Engineer: The target is the ribosomal protein S18 acetylase RimI-like enzyme from Bacillaceae.

Target sequence: MSFKIMSFAERPIKANDLMTLYHDAGWWGERKEQDIELMLQRVISVGIWKNDVLIGFARAVSDGSFRAYIEDVVIHKEFQKTGIGTKLVSRLLDELSDIDIISVKRI

Starting minibinder: MSPKLSAQFIDGEWNVIIRKYDGNRLIKIIIMPLPKAHSLEDAKREAKRFVRDFGDWLASQGFDPSKAELEYDPDTGIIYIYGNN

Modelled complex:
């Protein structure tokens, strides 16, 4: 009950929150906040939240119609192996309902 | 209309392929790797695990994960994953 999965439209993800999540997961330490902000405007994404803390993120790179590639499924280290990665991907698949072909990078 | 599921060896790894139709027209394909599958028997086991793990989402799409049956076709190398929904 303590987790909420929300699309970017339902709850926009701030670049600094995603940077914190990347850092805690040990990922992408060299990504600048400015570049993450631009990326967030160009992708379809979902977040999973525990109260006000972003604990998971997934995105799809897409042309908006024909192809989407799901990647960067990142989970806070304390919540890994709890099945929330599958829930994030499932929610992201729902957000991609208008895309013809979806490939998922390893889950 | 419920999606059709299969598992196939593509580009050096096993994948689950989910195909959605509008009538007879294919309108969506979802490709998801099974990275732990290194043999046919692994692929069958991992495909069953996929159906279980994504069961809620599959049910939302009209595929009943509790009724899933696997059928391997040795001529094509395709594992068909049938639902009775």
């Amino acid at each position: 009950m303590s987790f909420k999965i929300m699309s970017f439209a339902e709850r926009p993800i701030k670049a600094n929150d995603l940077m914190t999540l990347y850092h805690d997961a040990g990922w992408w330490g060299e990504r600048k906040e400015q570049d993450i902000e631009l990326m967030l405007q160009r992708v379809i994404s979902v977040g999973i939240w525990k109260n006000d803390v972003l604990i998971g993120f997934a995105r799809a790179v897409s042309d908006g119609s024909f192809r989407a590639y799901i990647e960067d499924v990142v989970i806070h280290k304390e919540f890994q192996k709890t099945g929330i990665g599958t829930k994030l991907v499932s929610r992201l698949l729902d957000e991609l309902s208008d895309i013809d072909i979806i490939s998922v990078k390893r889950i | 209309m419920s999606p059709k599921l299969s598992a196939q060896f593509i580009d050096g790894e096993w994948n689950v392929i989910i195909r959605k139709y509008d009538g007879n027209r294919l309108i969506k394909i979802i490709i998801m790797p099974l990275p732990k599958a290194h043999s046919l028997e692994d692929a069958k086991r991992e495909a069953k695990r996929f159906v279980r793990d994504f069961g809620d989402w599959l049910a939302s799409q009209g595929f009943d994960p509790s009724k899933a049956e696997l059928e391997y076709d040795p001529d094509t190398g395709i594992i068909y994953i049938y639902g009775n929904n």

Analyst: Every structure and outcome here is computed from a model of the binding interface rather than measured.

Engineer: Does mutating the binder's Met32 to Glu help or hurt?

Analyst: It hurts badly in the prediction. Met32, on the binder's third strand, rests against the target's Leu93 and Val104. With Glu, no reliable complex emerges, probably because this hydrophobic patch accommodates a charge poorly.

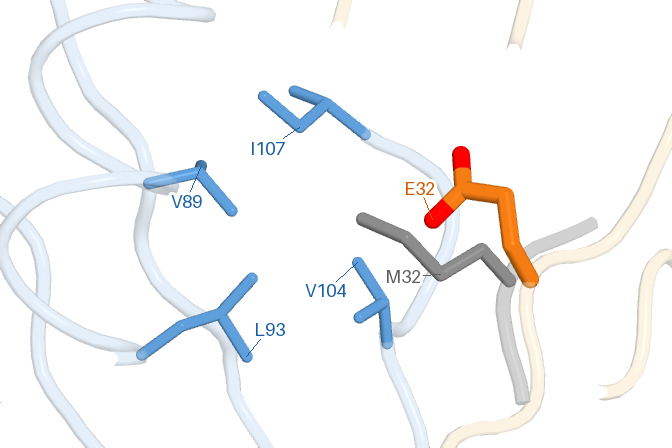
Met32 to Glu near the target's Leu93 and Val104, with the old side chain gray, the new one orange and target residues blue. Throughout, dashed lines are the polar contacts of just the one model drawn; the text goes by what most predictions agree on, which may be fewer bonds.

Engineer: What's the verdict on Ile29 to Met?

Analyst: Indifferent: no real change in predicted binding. Either residue pairs this strand with the target's Asp100 and Ile102 through backbone hydrogen bonds, which may explain the tolerance. The binder's Lys28 slips off the target's Ser97 at no evident cost.

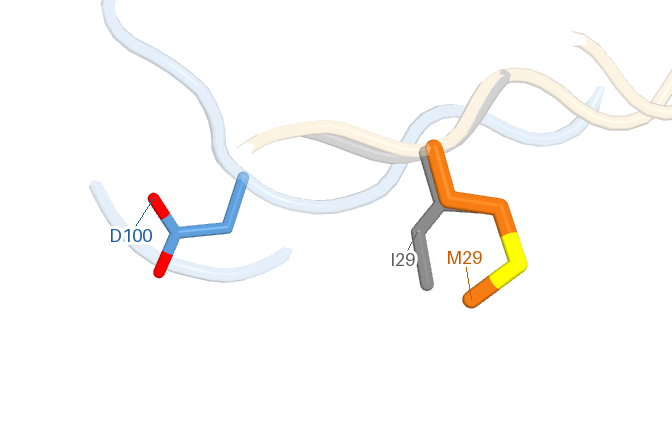
Ile29 to Met beside the target's Asp100.

Engineer: How would you classify Glu13 to Arg together with Pro35 to Ile?

Analyst: Neutral for predicted affinity. Glu13, on the second strand, forms a salt bridge with the target's Arg106, whereas Arg only grazes the target's Lys105. In the binder's loop, Ile35 leans on Arg106 as Pro did. The salt bridge looks dispensable.

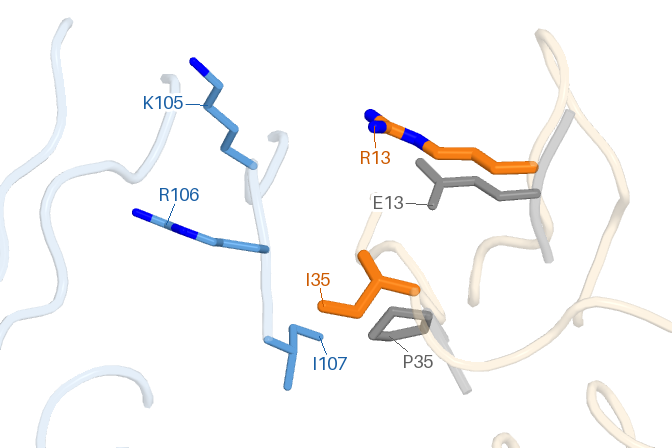
Glu13 to Arg and Pro35 to Ile near the target's Lys105, Arg106 and Ile107.

Engineer: Would Phe54 to Thr make the binder better or worse?

Analyst: Much worse, as modelled. Phe54 reaches from the binder's helix to the target's Thr86, Val89 and Ile107. Thr yields no dependable docking, presumably being too small and polar to cover that surface.

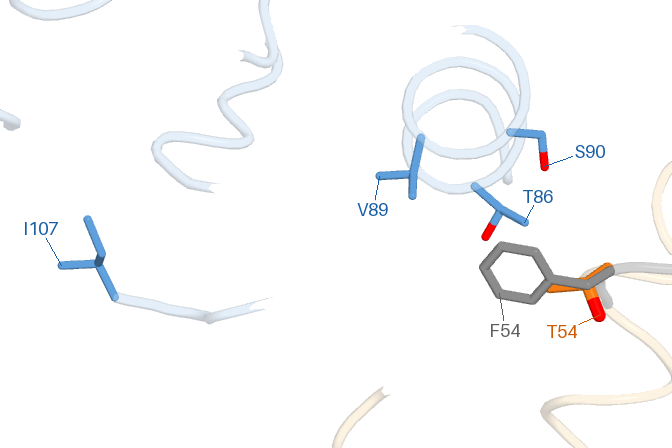
Phe54 to Thr with the target's Thr86, Val89, Ser90 and Ile107.

Engineer: Is binding weaker than the parent's after Ile29 to Thr?

Analyst: No, it is predicted to be stronger, and this mutant becomes the parent. The backbone bonds to the target's Asp100 and Ile102 are unchanged, so contacts don't explain the gain. Thr does suit strands and is more polar than Ile or Met, which might matter beside an aspartate.

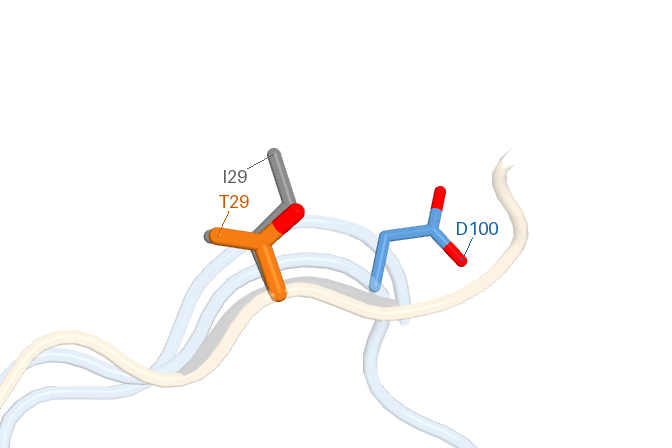
Ile29 to Thr beside the target's Asp100.

Engineer: Does Phe54 to Ala help or hurt?

Analyst: It hurts the predicted binding severely. Ala loses the target's Val89 and Ile107 and hardly reaches Thr86. The binder's Met32 also leaves the target's Leu93, and its Trp57 loses a hydrogen bond to the target's Asp94. Since both Ala and Thr fare so poorly, bulk seems necessary here.

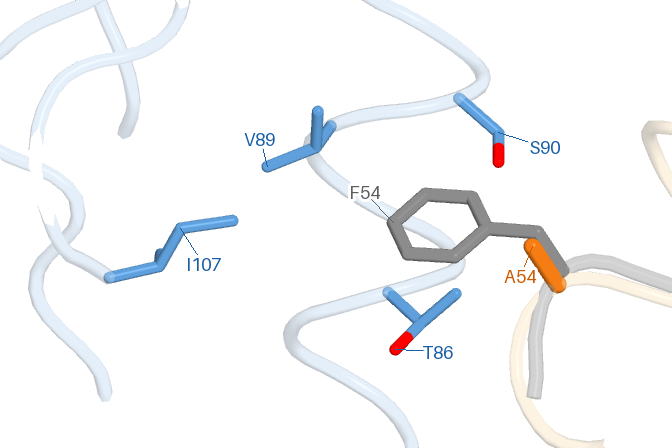
Phe54 to Ala with the target's Thr86, Val89, Ser90 and Ile107.

Engineer: What's the verdict on Ile30 to Met with Asp53 to Thr?

Analyst: Unfavorable: weaker predicted binding. Ile30, on the third strand, spans the target's Leu93 and Ile102, but Met keeps only Ile102. On the helix, Thr53 sits more firmly against the target's Thr86 than Asp did. Losing Leu93 may outweigh that, though the mutations aren't separated.

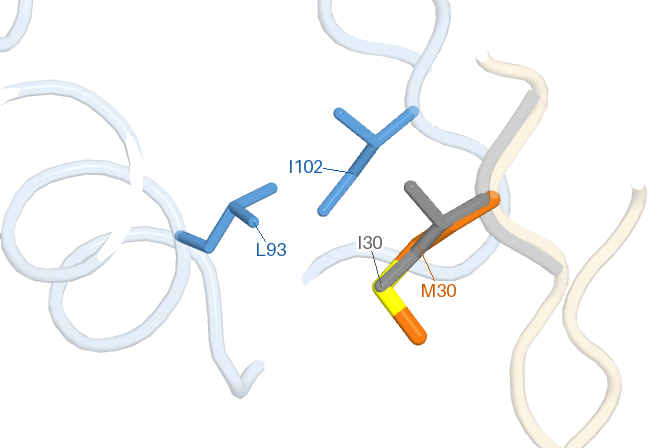
Ile30 to Met against the target's Leu93 and Ile102.

Engineer: Is Lys36 to Pro plus Phe54 to Trp enhancing, neutral or detrimental?

Analyst: Enhancing, by prediction, so both enter the parent. Trp54 covers the target's Thr86 and Val89, though not Ile107. In the loop, Pro36 brushes the target's Arg106 where Lys had no lasting contact, and the binder's Leu34 gains a backbone hydrogen bond to that arginine. Meanwhile the binder's Met32 loses Leu93, and its Trp57 loses the Asp94 bond. A stiffer loop or a broader ring could be responsible.

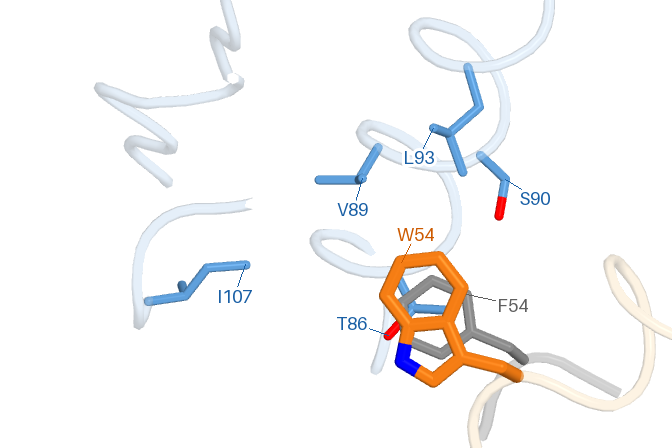
Phe54 to Trp with the target's Thr86, Val89, Ser90, Leu93 and Ile107.

Engineer: Would Leu34 to Phe with Pro36 to Gly be better or worse?

Analyst: Worse, in the model. Both loop positions lose their hold on the target's Arg106, including Leu34's backbone bond, and the binder's Pro33 comes away too. Flexible Gly or bulky Phe may unsettle the loop.

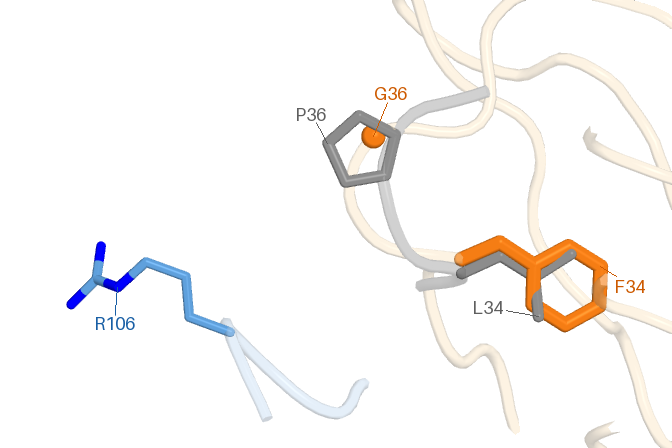
Leu34 to Phe and Pro36 to Gly near the target's Arg106.

Engineer: Does the binder fall behind the parent with Glu13 to Ser and Trp54 to Tyr?

Analyst: No, it is expected to bind about the same. Ser13 replaces the salt bridge to the target's Arg106 with a hydrogen bond. Tyr54 covers the target's Thr86 and Val89 as Trp does, and the binder's Trp57 regains its bond to Asp94. Another aromatic ring apparently serves.

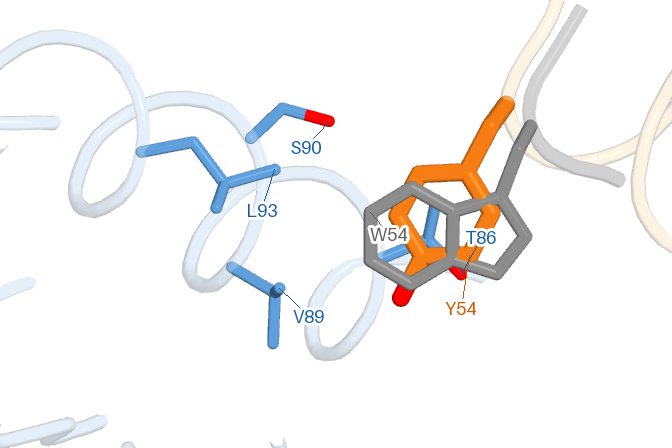
Trp54 to Tyr with the target's Thr86, Val89, Ser90 and Leu93.

Engineer: Do Lys28 to Leu and Trp54 to Leu together help or hurt?

Analyst: They hurt greatly in the prediction, leaving no trustworthy binding mode. Lys28, on the third strand, hydrogen-bonds to the backbone of the target's Leu96, Ser97 and Ile99, which a Leu side chain cannot do. Leu54 also lacks the flat ring that covers the target's Thr86 and Val89. Either loss could be to blame.

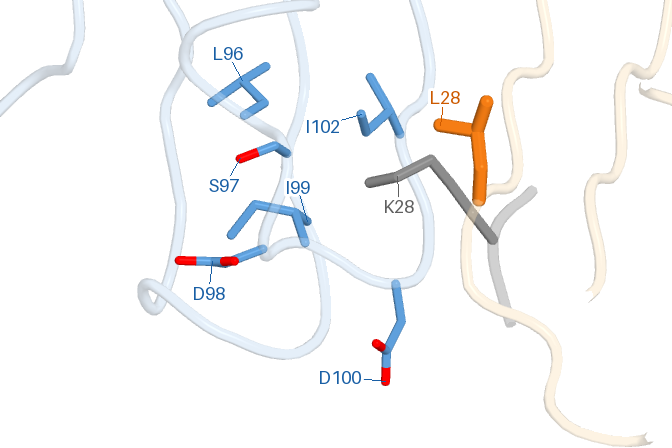
Lys28 to Leu, overlaid on the parent's pose, near the target's Leu96, Ser97 and Ile99.

Engineer: What's the verdict on Asp42 to Glu?

Analyst: Indifferent: predicted binding hardly moves. This helix position keeps its charge and has no consistent target contact either way.

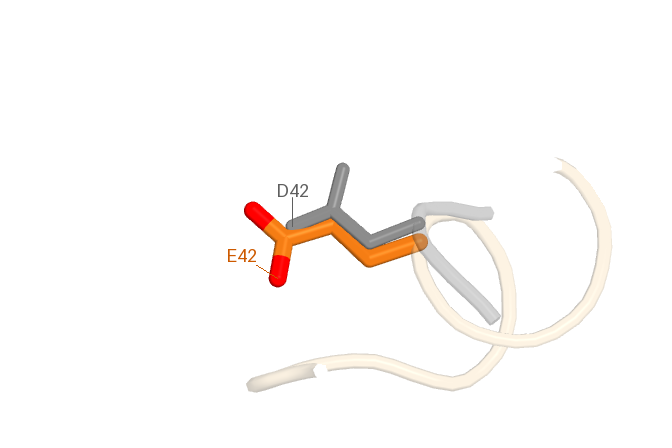
Asp42 to Glu, with no target residue close enough to draw.

Engineer: How would you classify Leu34 to Val with Asp53 to Ser?

Analyst: Neutral in the model. Val34 keeps the backbone bond to the target's Arg106, and Ser53 skims the target's Thr86 just as Asp does. Leu itself seems unnecessary as long as the loop backbone stays in place.

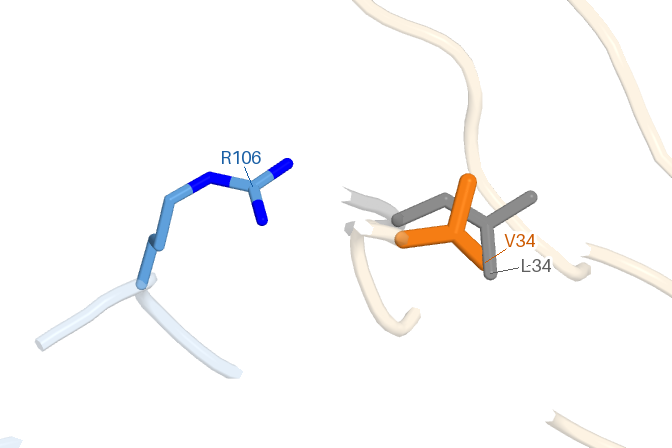
Leu34 to Val beside the target's Arg106.

Engineer: Would Lys28 to Val with Pro33 to Ala be better or worse?

Analyst: Worse for predicted binding. Val28 gives up Lys's hydrogen bonds and makes only glancing contact with the target's Ser97, Ile99, Asp100 and Ile102. Pro33 lies against the target's Val104 and Arg106, while Ala bonds to Val104's backbone and touches Lys105. The binder's Trp54 also reaches the target's Ile107. These gains may not repay the lost bonds, but neither mutation is isolated.

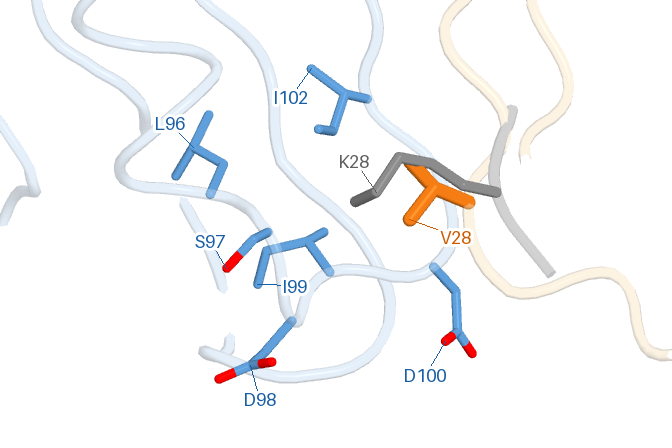
Lys28 to Val near the target's Ser97, Ile99, Asp100 and Ile102.

Engineer: Is binding weaker than the parent's after Met32 to Phe?

Analyst: No, it is computed to be about the same. Phe rests on the target's Val104 just as Met does. Set beside the Glu result, this suggests that hydrophobic character matters more here than exact shape.

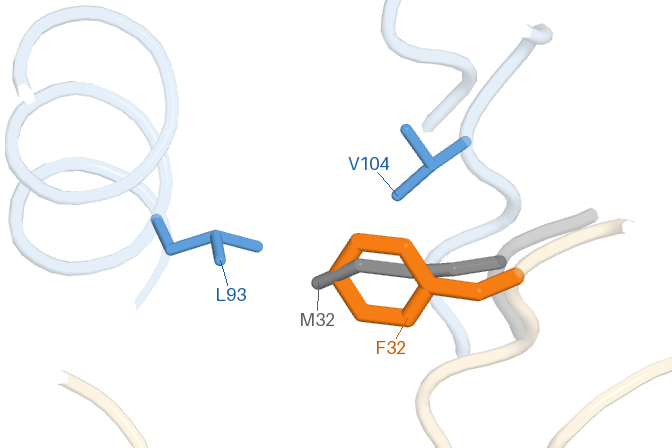
Met32 to Phe near the target's Leu93 and Val104.

Engineer: Does Glu13 to Gly help or hurt?

Analyst: Neither, as predicted. The salt bridge to the target's Arg106 dwindles to a faint touch. This agrees with the Arg and Ser mutants, perhaps because water competes well for such charge pairs.

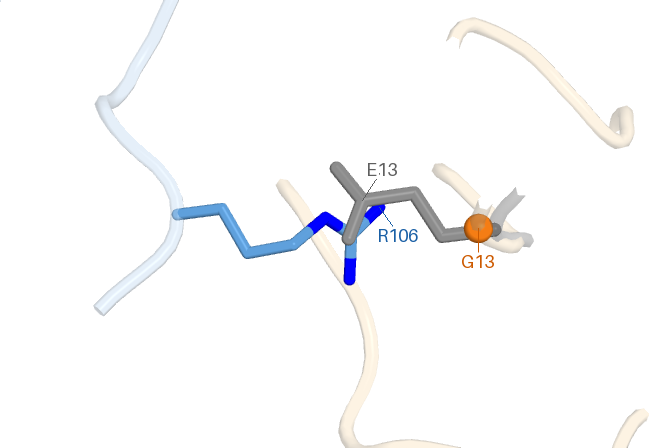
Glu13 to Gly beside the target's Arg106.

Engineer: What's the verdict on Lys28 to Thr?

Analyst: Favorable: stronger predicted binding, and the mutation is kept. Thr gives up the target's Leu96 and Ser97 but still hydrogen-bonds to Ile99's backbone and now nestles against Ile102. The binder's Trp54 gains the target's Ile107, and its Trp57 recovers the bond to Asp94. Thr plausibly combines a hydrogen-bond donor, which the Leu and Val side chains lack, with a compact nonpolar face.

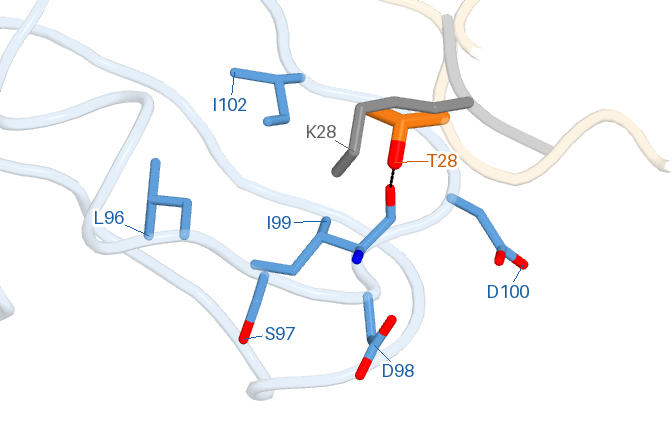
Lys28 to Thr near the target's Leu96, Ser97, Ile99 and Ile102.

Engineer: Which design is best overall?

Analyst: That last mutant, carrying Lys28 to Thr, Ile29 to Thr, Lys36 to Pro and Phe54 to Trp. It is predicted to bind far better than the starting design, with a confidently modelled interface.

Final sequence: MSPKLSAQFIDGEWNVIIRKYDGNRLITTIIMPLPPAHSLEDAKREAKRFVRDWGDWLASQGFDPSKAELEYDPDTGIIYIYGNN

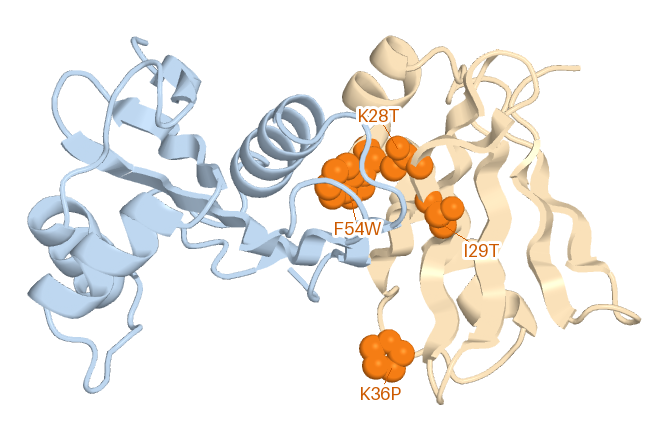
The final complex, with the target pale blue, the binder pale orange and the side chains that differ from the start as orange spheres.

Engineer: So what does this target want from a binder?

Analyst: The predictions favor a strand that pairs with the target's backbone at Asp100, Ile102 and Val104, here through the binder's Thr29 and Ile31. Along it, they favor Thr at 29, a hydrogen-bond donor at 28, preferably Thr, and hydrophobic side chains facing the target's Leu93, Ile102 and Val104: Ile at 30 and Met or Phe at 32.

From the binder's helix, they favor a large aromatic at 54 over the target's Thr86, Val89 and Ile107. Trp57, never varied, lies against the target's Ser90 and Leu93 and bonds to Asp94. In the binder's loop, the favored arrangement has Leu or Val at 34 and Pro at 36, with the backbone holding the target's Arg106. The salt bridge from position 13 appears optional.

The models argue against a negative charge at 32 and small residues at 54. Less certainly, because these changes come in pairs, they disfavor purely nonpolar side chains at 28, Leu at 54, Met at 30, and Phe34 combined with Gly36.